# A minibinder against ribonuclease P protein component 4

The binder covered a surface formed by β-strands, loops and neighbouring helices on ribonuclease P protein component 4 from unclassified Candidatus Altiarchaeales. It was a 67-residue minibinder that faced this surface with its first and third helices.

Target sequence: MQRRAGKINQRKIAEERIKILFDKADCESLNSDFEQANRYVDAARKIAMKYNVRIKSEFKRKFCKFCHHYLLPAKTASVRLDSREHRVVIKCFKCKRMMFYPYTREIKMRRREKVSAVNQ

Starting binder: QQELIREAFRALQELLEKIDSPEAEAILERFKRFINDLAENSGPGEHAEIIGLLRYLYRMLSKLVHQ

All structures and changes in binding came from a computational model that assessed predicted interfaces, and none was measured. Each variant was made from the best design up to that point, called the parent, and compared with it.

## 1. Phe9Leu/Leu12Phe/Gln67His

In the binder's first helix, Phe9 lay against target Arg80, Leu81 and Val88, and Leu12 against target Val79. The terminal Gln67 only grazed target Leu30 and Asn31. Predicted binding was weaker with these swaps, and the parent was kept. The variant could not be placed reliably on the target, so its contacts were unknown. Shrinking one side chain and enlarging its neighbour may have spoiled the fit against the strands, but no swap was tested alone.

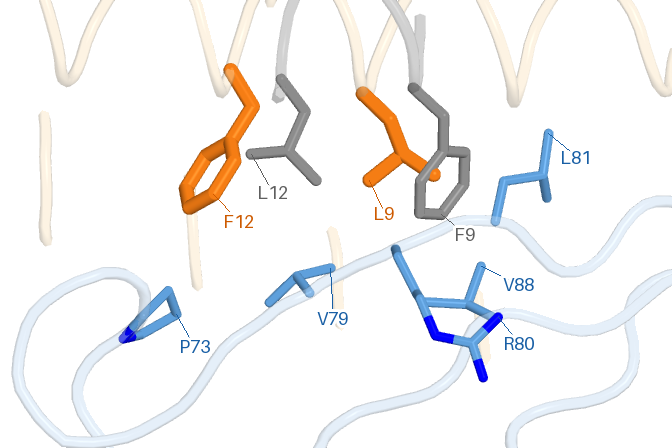
Phe9Leu/Leu12Phe near target Val79, Arg80, Leu81 and Val88, with old side chains in gray, new ones in orange and target residues in blue. Dashes in these pictures mark polar contacts in a single prediction; a bond that most other predictions lack is treated as absent in the text.

## 2. Gln13Phe

Gln13, in the first helix, hydrogen-bonded to the backbone of target Val79 and leaned on target Arg80. Phenylalanine lowered predicted affinity and was dropped. No dependable bound arrangement emerged. The ring could not have supplied the amide's hydrogen bond, and was probably a poor match for exposed backbone beside a charged residue.

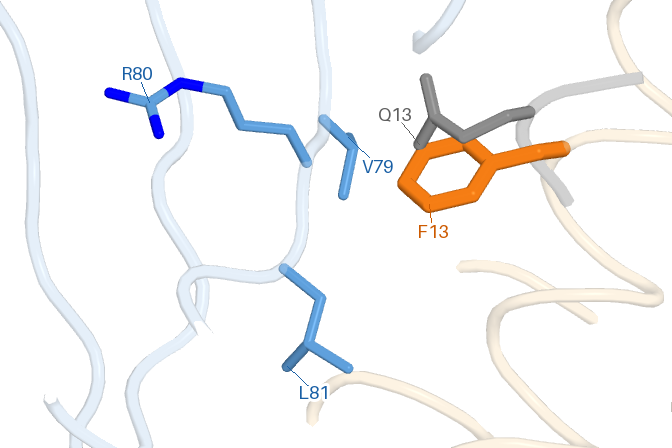
Gln13Phe with target Val79, Arg80 and Leu81.

## 3. Ile5Trp

Ile5 rested on target Leu81 from near the start of the first helix. With tryptophan there, predicted affinity was about the same, and the parent stayed. Trp5 met target Tyr103 and Ile107 and hydrogen-bonded to the Thr104 backbone. The binder shifted, bringing its Leu4, Asn41 and His47 to target Ile107, Arg110 and Thr104, respectively. Meanwhile its Leu12, Ile19 and Asp20 parted from target Val79, Ala74 and Lys75, so gains and losses plausibly cancelled.

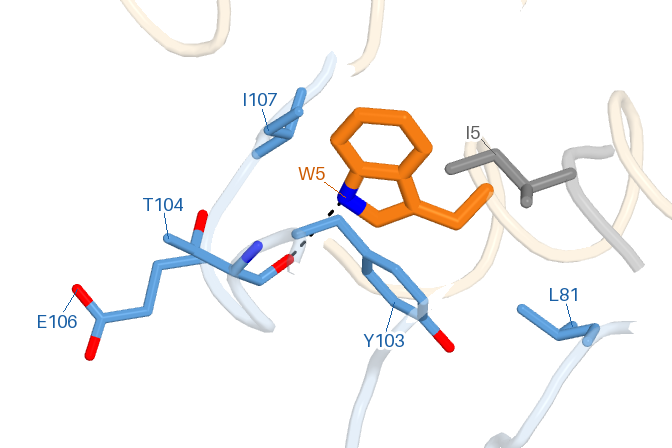
Ile5Trp with target Leu81, Tyr103, Thr104 and Ile107.

## 4. Glu46Phe

Glu46 sat in the loop before the binder's third helix, with no lasting hold on the target. The swap left predicted binding essentially unchanged and was not kept. Phe46 did reach target Tyr103, but a contact made from a possibly mobile loop may have been worth little.

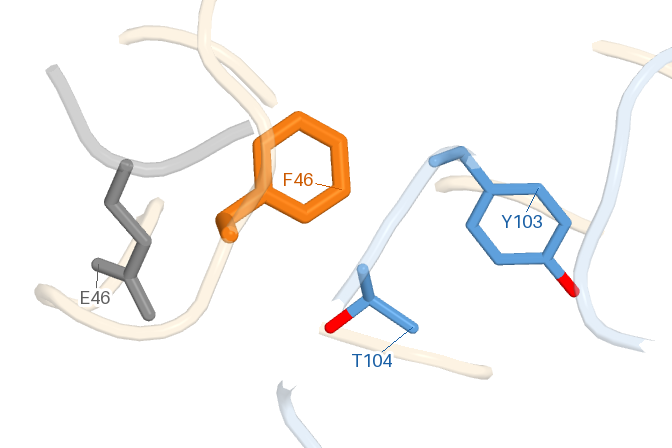
Glu46Phe near target Tyr103 and Thr104, with the old binder overlaid on the new pose.

## 5. Phe9Tyr/Glu49Pro/Tyr56His

Binder Phe9 contacted target Arg80, Leu81 and Val88. In the third helix, Glu49 brushed target Pro102, and Tyr56 lay along target Arg61 and Lys62. Predicted affinity was lower for this variant, which was set aside. Its placement was too uncertain to read contacts from. A hydroxyl in a hydrophobic patch, a proline in a helix or a smaller ring at position 56 could each have contributed.

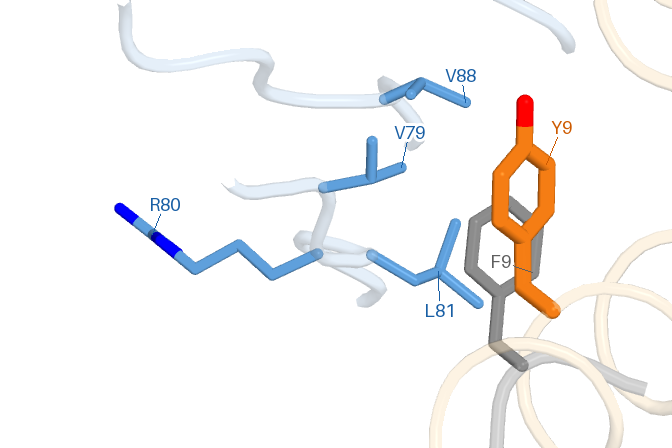
Phe9Tyr with target Val79, Arg80, Leu81 and Val88.

## 6. Gln13Glu

This swap put an acid in place of binder Gln13, which touched target Arg80 and hydrogen-bonded to the Val79 backbone. Predicted binding was much stronger, and the variant became the parent. Glu13 stayed against Arg80, although the hydrogen bond disappeared and binder Leu57 lost touch with target Val79. The contacts alone did not explain the gain. Attraction to the positive arginine was a plausible cause, and one that neither glutamine nor phenylalanine could offer, but no salt bridge was seen.

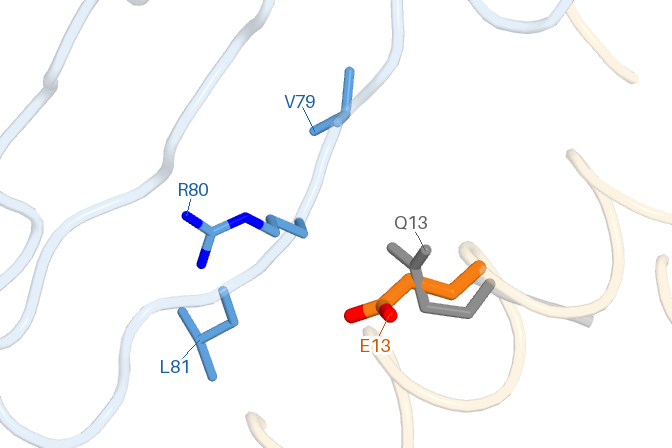
Gln13Glu with target Val79, Arg80 and Leu81.

## 7. Ile5Glu

In the new parent, Ile5 nestled against target Leu81 and Tyr103. Glutamate gave far lower predicted affinity, so isoleucine remained. The model found no trustworthy placement for the variant. Since tryptophan had been tolerated here, the likely problem was putting a charge, which prefers water, against a largely nonpolar surface.

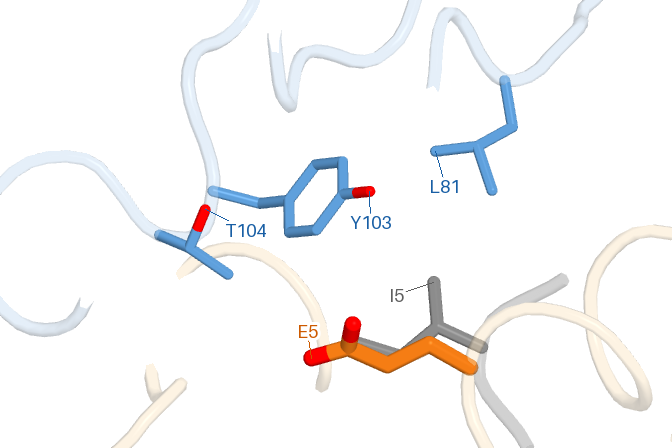
Ile5Glu with target Leu81, Tyr103 and Thr104.

## 8. Leu16Gln

Leu16, late in the first helix, touched target Pro73, Ala74 and Val79. Predicted affinity was higher with glutamine, and the swap was carried forward. Gln16 kept the contacts with Pro73 and Ala74 and hydrogen-bonded to the Val79 backbone, while binder Ile50 came away from target Val88. The amide probably helped by giving that backbone a polar partner, a role Gln13 had once filled.

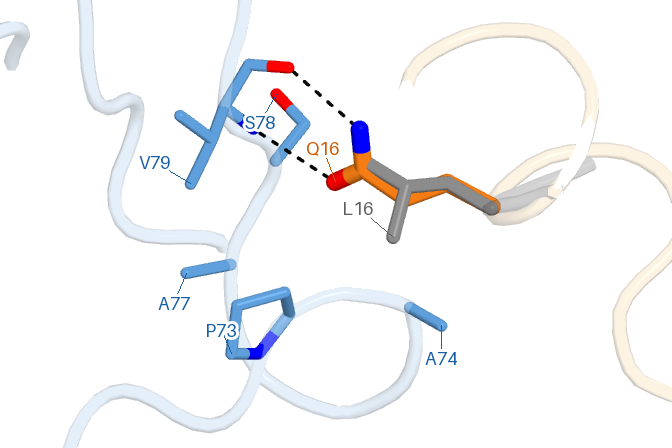
Leu16Gln with target Pro73, Ala74 and Val79.

## 9. His47Phe

His47, in the loop before the third helix, had no consistent partner on the target. Phenylalanine made no appreciable difference to predicted binding, and the parent stood. The new ring only skimmed target Tyr103, presumably burying too little surface to matter.

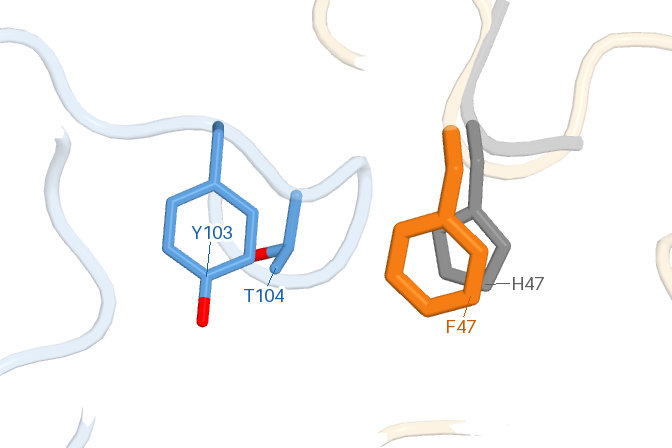
His47Phe with target Tyr103 and Thr104.

## 10. Gln2Glu/Ile50Leu/Lys63Ala

Binder Gln2 made glancing contact with target His86, Tyr103 and Thor104. Toward opposite ends of the third helix, Ile50 touched target Tyr103 and Lys63 touched target Leu30. Together the swaps gave stronger predicted binding, and all three passed into the parent.

Glu2 hydrogen-bonded to Tyr103, while Leu50 and Ala63 kept their predecessors' partners. Binder Glu13 also gained a hydrogen bond to the backbone of target Leu81. The new bonds may have helped, as may a more negative binder facing a basic target, but the contributions could not be separated.

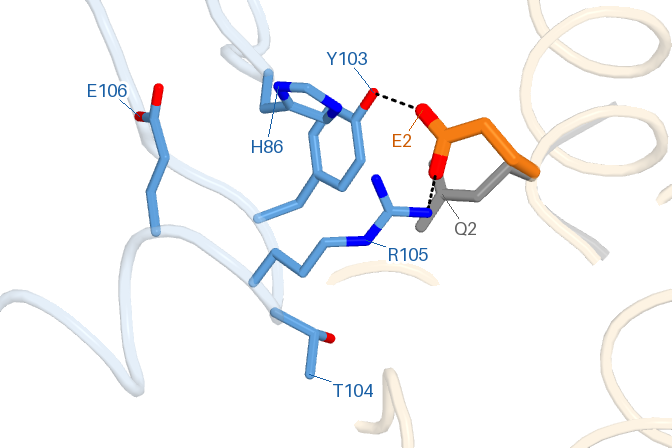
Gln2Glu with target His86, Tyr103, Thr104 and Arg105.

## 11. His47Phe

The same loop swap was made in the updated parent, where His47 still lacked a stable target contact. Predicted affinity hardly moved, and histidine was retained. This time Phe47 settled against target Tyr103, suggesting that even closer ring contact from this loop added little.

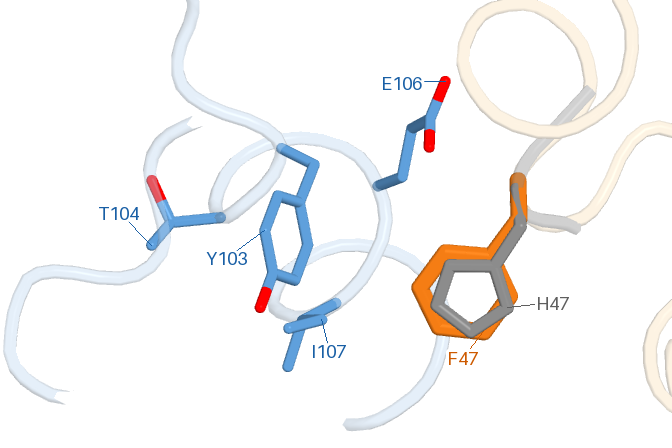
His47Phe with target Tyr103, Thr104, Glu106 and Ile107.

## 12. Ala24Gly/His47Tyr/Leu57His

Neither Ala24, in the second helix, nor His47 engaged the target persistently, whereas Leu57, in the third helix, rested on target Pro73. Predicted binding was comparable to the parent's, and the swaps were not adopted. Tyr47 lay against target Tyr103, Thr104 and Arg105, and binder Glu46 also reached Arg105. His57 touched target Pro73 and Val79, while Gly24 stayed out of the interface. Either the added contacts were worth little, or costs such as a helix-loosening glycine offset them.

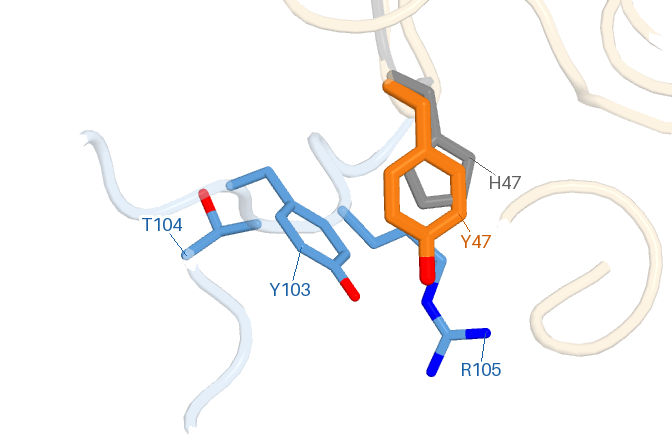
His47Tyr with target Tyr103, Thr104 and Arg105.

## 13. Glu2Phe/Gln16Val/Ile19Val

Binder Glu2 hydrogen-bonded to target Tyr103. Gln16 bonded to the backbone of target Val79 and touched Pro73 and Ala74, and Ile19, in the following binder loop, also touched Ala74. Predicted binding was far weaker, so the parent was kept.

Phe2 lay against target His86 and Tyr103 without the hydrogen bond, Val16 retained only Ala74, and Val19 scarcely reached it. The salt bridge from binder Asp20 to target Lys75 was lost, as was the contact of binder Leu61 with Pro73. The shorter valines probably loosened the hold on this target loop, though the swap at position 2 may have shared the blame.

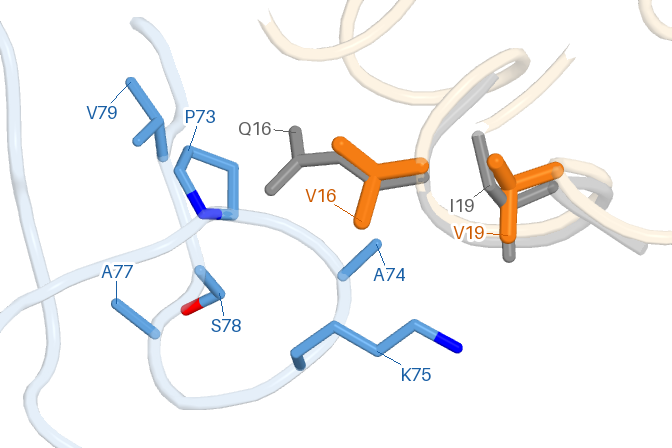
Gln16Val/Ile19Val with target Pro73, Ala74, Lys75 and Val79.

## 14. Glu29Arg

Glu29 belonged to the second helix and made no sustained contact with the target. Reversing its charge left predicted affinity about level, and the parent was unchanged. Arg29 found no partner either, and was probably too distant for its charge to count.

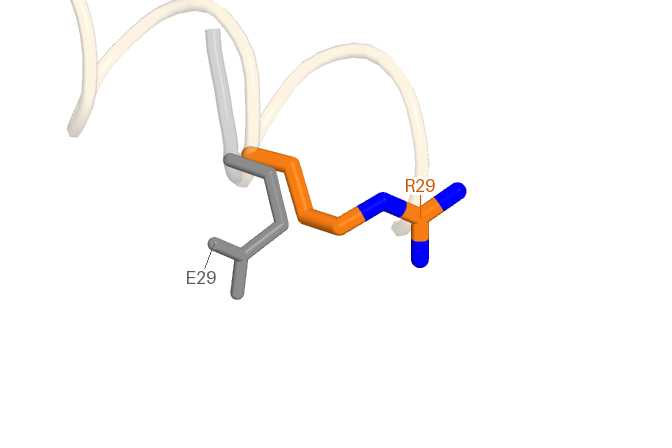
Glu29Arg, with no target residue near enough to draw.

## 15. Leu50Phe

Leu50, early in the third helix, sat against target Tyr103. The larger side chain brought lower predicted affinity and was discarded. Phe50 kept Tyr103 and added target Val88, so the contacts did not account for the loss. A rigid ring may have fitted this space less comfortably than leucine or isoleucine.

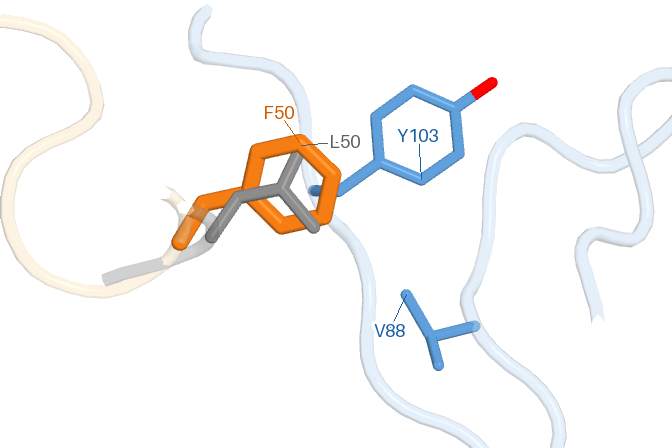
Leu50Phe with target Val88 and Tyr103.

## 16. Asn36Glu

Asn36, in the second helix, had no regular contact with the target. Predicted binding was much the same with glutamate, which was not carried forward. Glu36 also remained clear of the target, suggesting that extra negative charge did little away from the interface.

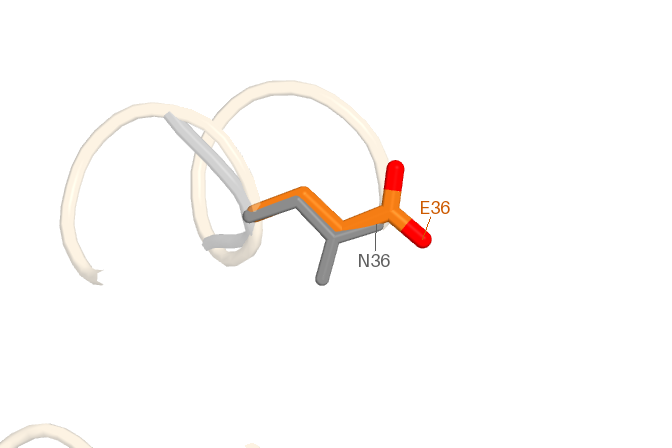
Asn36Glu, with no target residue within drawing range.

## The resulting design and the target's preferences

The best design was variant 10, which carried Gln2Glu/Gln13Glu/Leu16Gln/Ile50Leu/Lys63Ala. Its predicted affinity was far higher than that of the starting binder, and its interface was modelled with confidence.

Final binder: QEELIREAFRALEELQEKIDSPEAEAILERFKRFINDLAENSGPGEHAELIGLLRYLYRMLSALVHQ

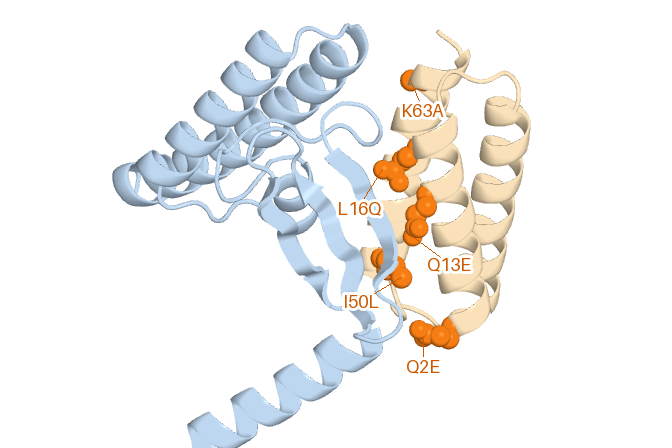
The whole final complex, with the target in pale blue, the binder in pale orange and side chains that differ from the start as orange spheres.

The predictions favored a first helix with hydrophobic Ile5, Phe9 and Leu12 over the target strands around Val79, Leu81 and Val88, and polar side chains alongside. The clearest preferences, each shown by a single swap, were glutamate at binder position 13, beside target Arg80, and glutamine at 16, within reach of the target Val79 backbone. Binder Glu2, bonded to target Tyr103, was favored only as part of a combination.

In the best model, binder Ile19, Leu57 and Leu61 covered the target loop at Pro73 and Ala74, and binder Asp20 paired with target Lys75. The third helix also set Leu50 against target Tyr103, Glu49 and Tyr56 against target Arg61 and Lys62, and Met60 and Leu64 against target Leu30 and Leu72. Most of these positions were never varied alone.

The predictions disfavored an acid at binder position 5 and phenylalanine at 13 or 50. Combinations that replaced Phe9, or shortened residues 16 and 19, also fared poorly. Aromatic rings at 46 or 47 and charge changes on the second helix brought no predicted gain. Overall, the predictions favored matching charge and hydrogen bonding along the target strand while preserving the hydrophobic contacts beside it.